The target was CutA, a bacterial divalent-cation tolerance protein, and the binder was an antibody Fv made of a heavy chain (HC) and a light chain (LC) variable domain. Every structure and outcome described here was computed, and none was measured.

Target sequence: MSAEPQAVVVLSTAPSPEVAAQVARELVDAELAACVNVVPGVRSIYRWQGKVHDEGELLLVIKTTPALQERLLEKLAQVHPYDVPEGLALPTQGGSPAYLRWIHEVTA

Starting design: VH: QVQLQQPGAELVKPGASVKLSCKASGYTFDEFFTHWVKQRPGRGLEWIGRIYPLVDEVKYNEKFKSKATLTVDKPSSTAYMQLSSLTSEDSAVYYCARGFEFMGKRDAYWGQGTTLTVSS VL: QAVVTQESALTTSPGETVTLTCRSSTGAVKLINYVNWVQEKPDHLFTGLIGGTNKRLPGVPARFSGSLIGDKAALTITGAQTEDEAIYFCALKDGGHRVFGGGTKLTVL

Folding the sequences together gives this model.
Amino acid sequence: MSAEPQAVVVLSTAPSPEVAAQVARELVDAELAACVNVVPGVRSIYRWQGKVHDEGELLLVIKTTPALQERLLEKLAQVHPYDVPEGLALPTQGGSPAYLRWIHEVTA
Amino acid sequence: QVQLQQPGAELVKPGASVKLSCKASGYTFDEFFTHWVKQRPGRGLEWIGRIYPLVDEVKYNEKFKSKATLTVDKPSSTAYMQLSSLTSEDSAVYYCARGFEFMGKRDAYWGQGTTLTVSS
Amino acid sequence: QAVVTQESALTTSPGETVTLTCRSSTGAVKLINYVNWVQEKPDHLFTGLIGGTNKRLPGVPARFSGSLIGDKAALTITGAQTEDEAIYFCALKDGGHRVFGGGTKLTVL
């Protein structure tokens, strides 16, 4: 165990501001995420079924702990509208100690 | 163009098992969920579960977890549902369906259903 | 496990506005339940109408609309037509599952 608590950032997307806010609220209320930033103005350009698509979305930046990340990803799949929602967990190399402690304190 | 082909009927005896098939065509089978739905007259529709062949992931309605087993044969683009320990309560029409929401795209295609009769 | 309840039957006339509802035993139906509405016509002909609670699927006539009204999801047919006589099912996403209602038989006389 490191001397500092660690965080995980999970990236996801949502199709509308209303869905983004609802998903974020579900994760925070379940105490699986300390914070979810909802970032508008995302264009998702991707290939699917032989075609390139260009869709407007919102980015969710989800702050959680290594211990909770699998439970968070499960909850995300439960509350997210997509059949296969984006859920990419990125371990952090560090962070401000007070912020990292806060993340752990507010996630049971 | 998208088609889900199911046998029209199956007649089986109580206590037996049956394996219902759903042959997909007109799309990339592995990349979509295949759902299974039960319909009894006057009882509406019941979602049984779904399978995602790309990652071999299955999810079940808890009510059907001990009754149904979902599998696929990827080379033939065919989904299967095995129903075990059949009783008269299992007599129903069973549908497979391709339903998918992916980054704002929404689709739904249904098979014509298999009428299962469990008769002594 | 959630139980989804719909009116068993409704009767309307051509040109009338009719609203079908969809209620959940676990609480108010919310946007996060991503309600789908599906039409069943004779010989097991299923056609998707509404996805994502209020988004009309491609090719669906404009007279069909989906919404949330109070604690329920609703399918409204504005100016019902005789070909709208069918059974209508709602489905809710709940915990990664889809839960269907019992269906509403709509009669257009």

The site on CutA spanned helical residues such as Val19, Gln22 and Val79, strands bearing Tyr46, Trp48, Glu55 and Glu57, and a loop running from His80 to Glu86. At the start, the HC covered the strand aromatics and the loop around Asp83, while the LC met the helices, His80 and Pro81. Antibody residues are numbered sequentially along each chain and always marked HC or LC; unmarked residues are the target's. Each step was built on the best design up to that point, the working design.

The first step, LC Tyr34Lys, gave a worse predicted binder than the starting design. This CDR-L1 tyrosine had rested against Val19, His80 and Pro81 and hydrogen-bonded to the backbone of Val79. With lysine, the complex could not be modelled reliably, so no new contacts could be read. A long, positively charged side chain may have suited this partly nonpolar patch poorly.

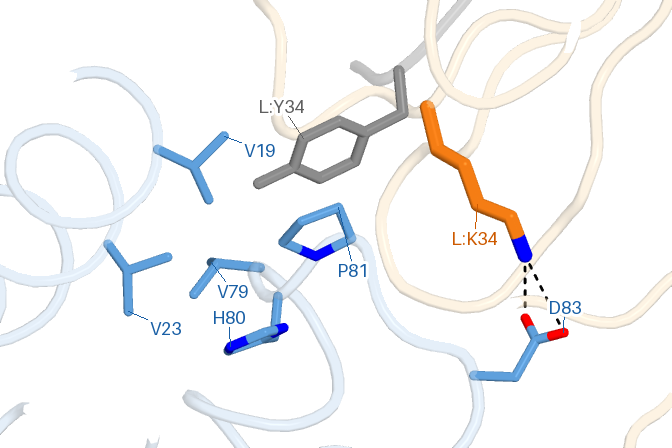
LC Tyr34Lys near Val19, Val79, His80 and Pro81, with the old side chain in gray, the new one in orange and target residues in blue. Only one of the repeated predictions is pictured each time, with dashes for its possible hydrogen bonds; some don't hold up in repeat predictions, and the text doesn't count them.

For HC Met103Val, in CDR-H3, the estimated affinity was lower than that of the working design. Methionine had lain against Tyr46 and Tyr82, whereas the valine variant had no dependable placement. Valine is short and branches close to the backbone, so it probably lacked the reach for those rings.

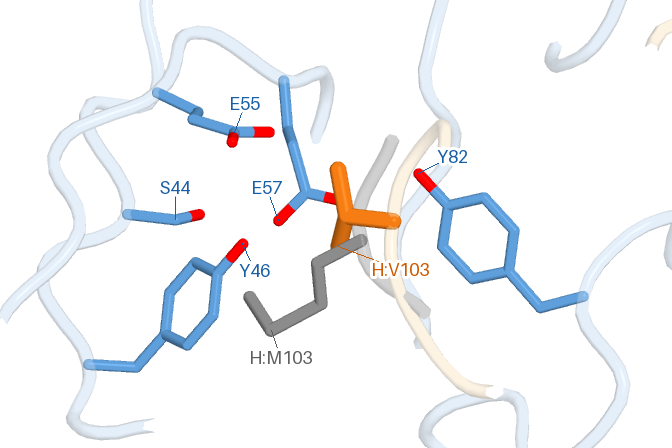
HC Met103Val with Tyr46, Tyr82 and Glu57.

LC Gly95Thr looked like a setback in the prediction. The glycine, in CDR-L3, had only grazed Gln78, and the mutant's binding mode was uncertain. So slight a contact explained little, though glycine allows backbone shapes that threonine resists.

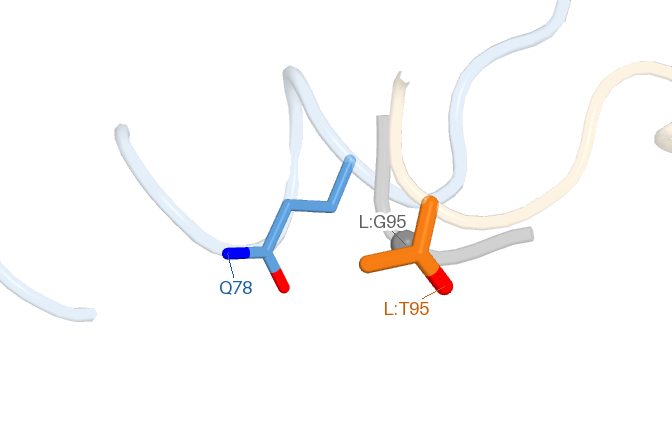
LC Gly95Thr beside Gln78.

The neighboring mutation, LC Gly96Asn, was predicted to make a better binder and entered the working design. Glycine had made no lasting contact, while asparagine brushed Ala77 and Gln78. Meanwhile, LC Lys93 lost its hydrogen bond to the His80 backbone. These changes did not clearly account for the gain.

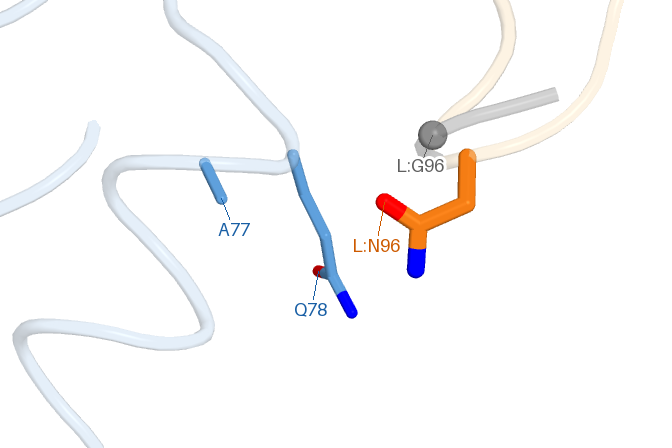
LC Gly96Asn beside Ala77 and Gln78.

With HC Glu31Ser + LC Lys93Asn + LC Gly95Glu, estimated affinity fell far below that of the working design. HC Glu31, in CDR-H1, had been hydrogen-bonding to the side chain and backbone of Gln49. LC Lys93 had lightly touched Ala77, Gln78 and His80, and LC Gly95 had skimmed Gln78. Serine may have been too short to reach Gln49, but no trustworthy complex emerged and the blame could not be divided.

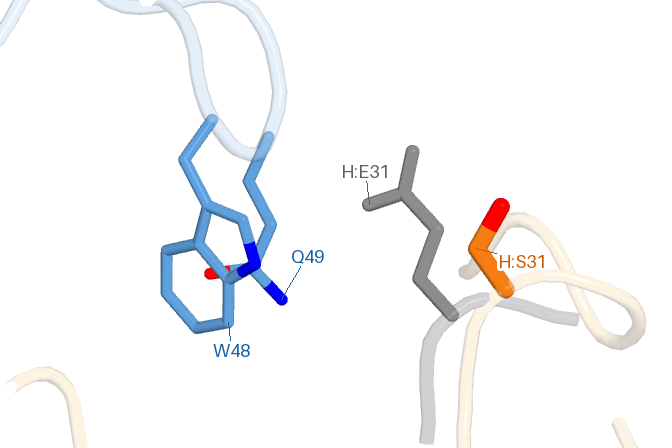
HC Glu31Ser with Trp48 and Gln49.

HC Phe33Tyr + HC Phe100Tyr + HC Glu101Tyr came out of the modelling as a large step backward. HC Phe33 had contacted Asp83 and Val84, and HC Phe100 had contacted Trp48 and Asp83. HC Glu101 had leaned on Pro81 while its backbone hydrogen-bonded to Asp83. The variant could not be placed with confidence. Added hydroxyls and bulk might have crowded this region, although no single mutation was isolated.

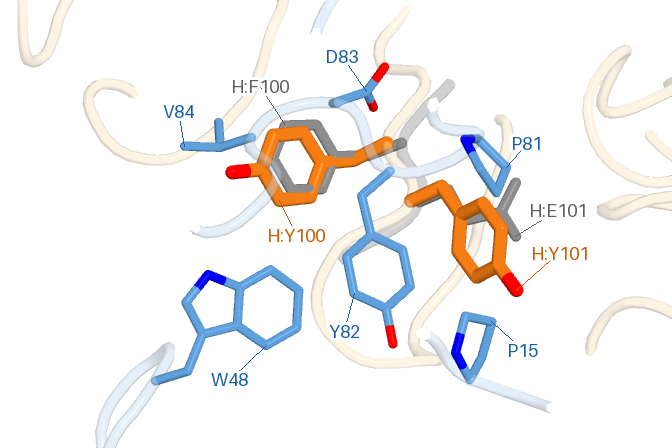
HC Glu101Tyr + HC Phe100Tyr among Trp48, Pro81, Tyr82, Asp83 and Val84.

The HC Tyr52Phe variant was expected to bind about as well as the working design, which kept its tyrosine. Either ring at this CDR-H2 position sat against Val84, suggesting that the ring supplied the contact and the hydroxyl added little.

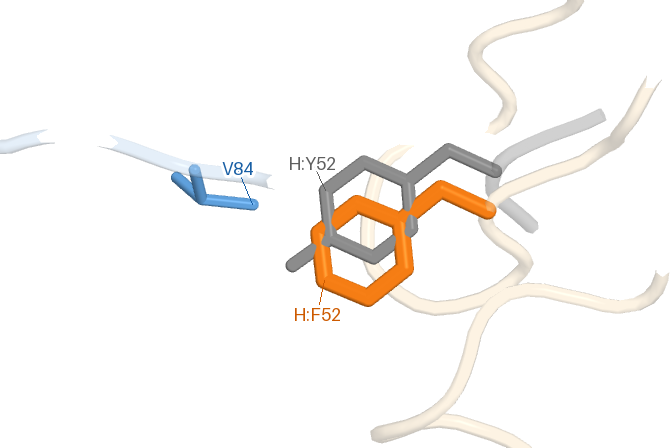
HC Tyr52Phe against Val84.

HC Glu101Arg had a lower estimated affinity than the working design. Glutamate had provided the Pro81 contact and backbone hydrogen bonds to Asp83, and the arginine variant yielded no reliable arrangement. A positive charge near Asp83 might seem attractive, but those bonds came from the main chain and said little about side-chain preference. The cause of the loss remained unclear.

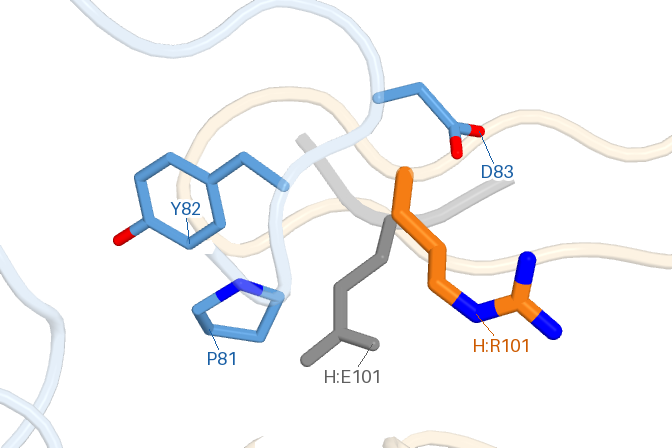
HC Glu101Arg near Pro81, Tyr82 and Asp83.

HC Met103Arg looked like an improvement in the prediction and was carried forward. Methionine by then contacted only Tyr46. Arginine kept that contact, reached Tyr82 and Glu57, and formed a salt bridge with Glu57. Its long chain could lie along the rings and deliver a positive charge to the acid, which plausibly explained why it succeeded where valine had not. Elsewhere, LC Lys93 regained its bond to the His80 backbone, while HC Phe33 left Val84 and HC Phe100 left Asp83.

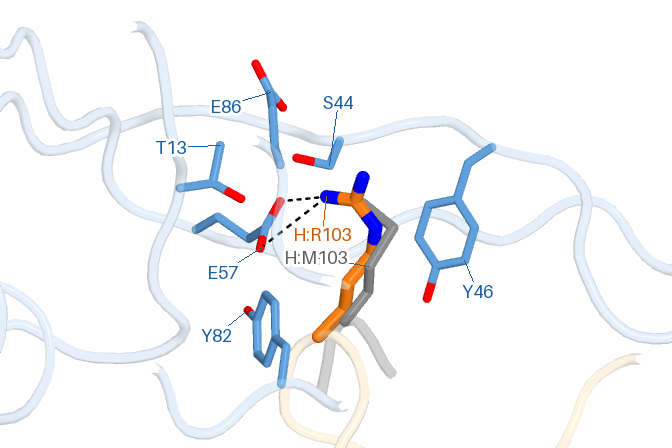
HC Met103Arg with Tyr46, Glu57, Tyr82 and Glu86.

HC Glu31Asp + HC Glu101Arg + HC Lys105His was a better predicted binder, and all three mutations joined the working design. HC Asp31 still hydrogen-bonded to Gln49, though no longer to its backbone. HC Arg101 preserved the backbone pairing with Asp83 but lost contact with Pro81 and Tyr82. HC His105 traded the lysine's salt bridge with Glu55 for contacts with Tyr46 and Trp48, including a hydrogen bond to Tyr46. Nearby, HC Arg103 gained a hydrogen bond to Ser44, and the HC Gly104 backbone gained one to Glu55. No single mutation could be credited. Since HC Glu101Arg had been unfavorable alone in an earlier design, either its effect depended on its neighbors or the other mutations outweighed it.

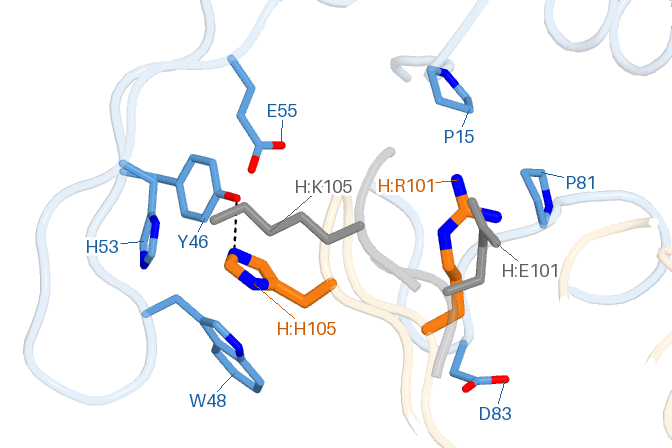
HC Lys105His + HC Glu101Arg with Tyr46, Trp48, His53, Glu55, Pro81 and Asp83.

For LC Tyr34Gln, estimated affinity dropped below that of the working design. Glutamine retained Pro81 but lost the tyrosine's His80 contact and its hydrogen bond to the Val79 backbone. LC Ile32 also came away from Val79. A new salt bridge between HC Arg101 and Asp83 apparently did not compensate.

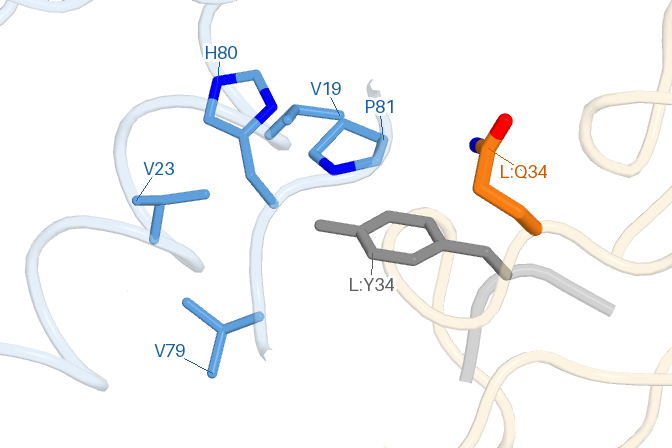
LC Tyr34Gln near Val79, His80 and Pro81.

HC Phe100Glu looked like a major setback in the modelling. The CDR-H3 phenylalanine had been nestled against Trp48, Asp83 and Val84, and without it the binding mode was unresolved. Glutamate removed a broad nonpolar surface and would have put a negative charge beside Asp83, and both changes were likely costly.

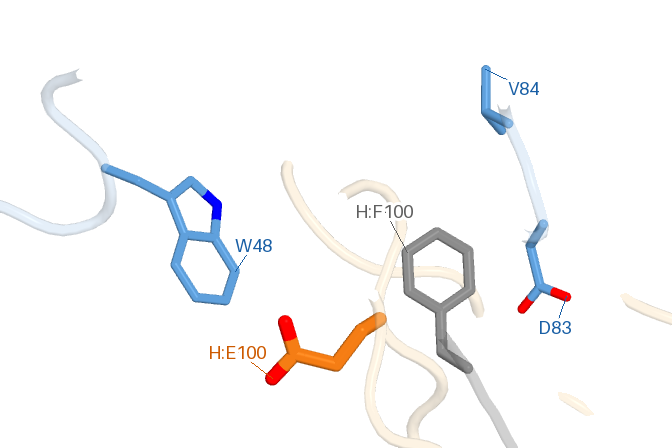
HC Phe100Glu with Trp48, Asp83 and Val84.

HC Gly104Asp was predicted to bind far worse than the working design. The glycine backbone had hydrogen-bonded to Glu55, and the aspartate variant gave no credible complex. Aspartate could have repelled Glu55 or strained a CDR-H3 shape that needed glycine.

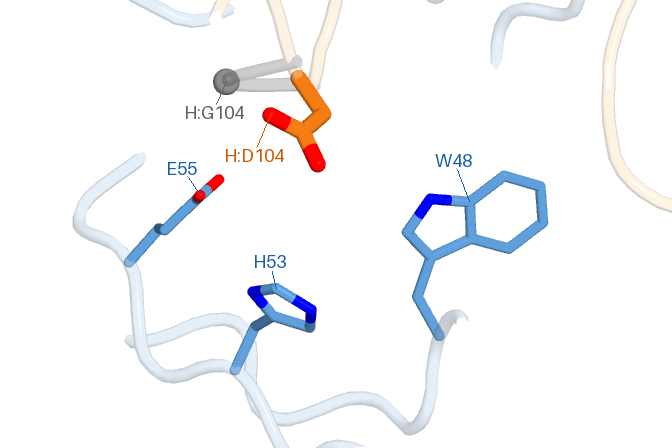
HC Gly104Asp near Trp48, His53 and Glu55.

LC Tyr34Asp had a higher estimated affinity and became the working design. Like glutamine, aspartate kept only Pro81, giving up His80 and the bond to Val79, so its own contacts did not explain the result. Around it, LC Ile32 gained Pro81, LC Lys30 gained Gln22 and HC Phe102 gained Val84, while HC His105 lost Tyr46 and His53. The shorter side chain may have let the antibody settle differently.

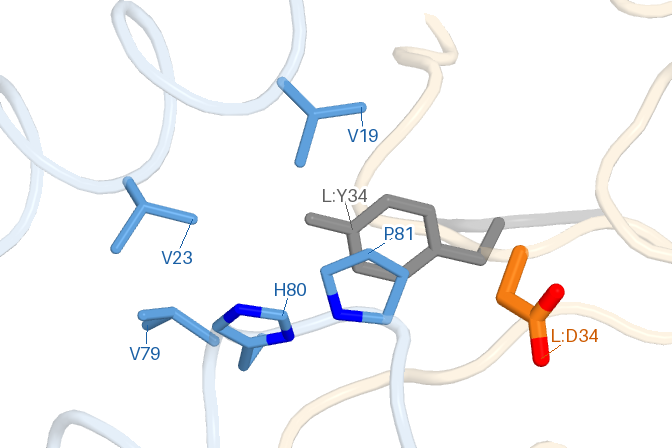
LC Tyr34Asp near Val19, Val79, His80 and Pro81.

LC Asp34Phe looked like a large step backward in the prediction. The ring kept Pro81 and recovered His80, and HC His105 returned to Tyr46 and His53. However, the contacts of LC Ile32 with Pro81 and HC Phe102 with Val84 disappeared, as did the HC Asp31 hydrogen bond to Gln49. Bulk here may have undone the altered fit, without a hydroxyl to bond to Val79 as tyrosine had.

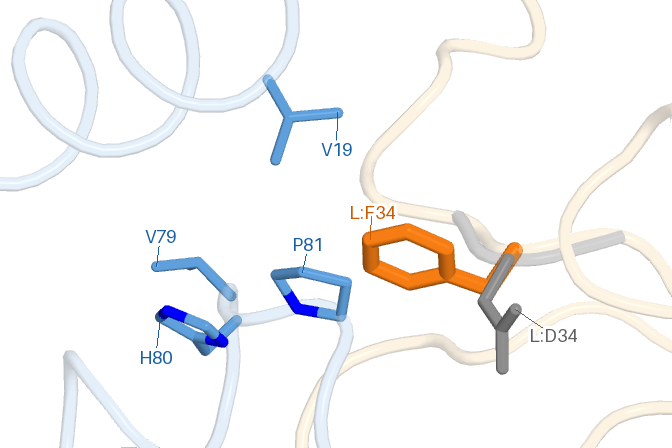
LC Asp34Phe near Val19, Val79, His80 and Pro81.

The best design overall therefore carried HC Glu31Asp + HC Glu101Arg + HC Met103Arg + HC Lys105His + LC Tyr34Asp + LC Gly96Asn. It was predicted to bind far better than the starting design, with a confidently modelled interface.

Final design: VH: QVQLQQPGAELVKPGASVKLSCKASGYTFDDFFTHWVKQRPGRGLEWIGRIYPLVDEVKYNEKFKSKATLTVDKPSSTAYMQLSSLTSEDSAVYYCARGFRFRGHRDAYWGQGTTLTVSS VL: QAVVTQESALTTSPGETVTLTCRSSTGAVKLINDVNWVQEKPDHLFTGLIGGTNKRLPGVPARFSGSLIGDKAALTITGAQTEDEAIYFCALKDGNHRVFGGGTKLTVL

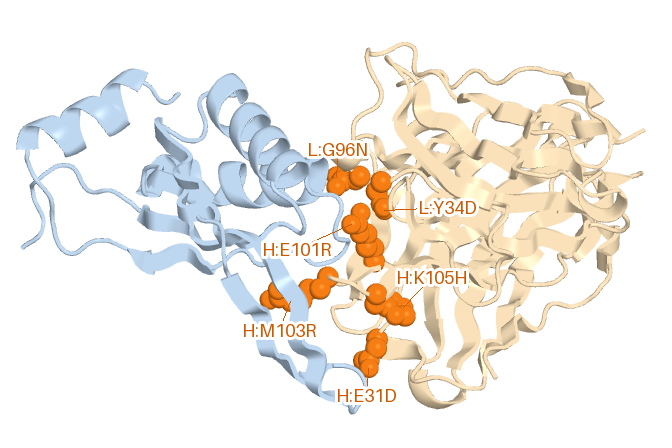
The whole final complex, with the target in pale blue, the binder in pale orange and side chains that differ from the start as orange spheres.

Taken together, the predictions favored a CDR-H3 that met CutA's aromatic residues with rings and its acids with a positive charge or backbone hydrogen bonds. HC Phe100 and HC Phe102 covered Trp48 and Val84, helped at Trp48 by HC Phe32 and HC His105. HC position 103 favored a long, basic side chain, which in the final model lay on Tyr46 and Tyr82 and bridged to Glu57 and Glu86. HC Gly104 and HC Arg101 used their backbones to hold Glu55 and Asp83, with the arginine accepted only alongside other mutations. At the edge, HC Asp31 bonded to Gln49, and either tested ring served at HC position 52.

On the light chain, LC Leu31 and LC Ile32 supplied nonpolar contact with the helix around Val19, LC Lys93 bonded to the backbones of Ala77 and His80, and LC Arg98 paired with Asp83. The predictions preferred a short aspartate at LC position 34 and asparagine over glycine at LC position 96. They argued against acids at HC positions 100 and 104, valine at HC position 103, threonine in place of LC Gly95, and lysine, glutamine or phenylalanine at LC position 34.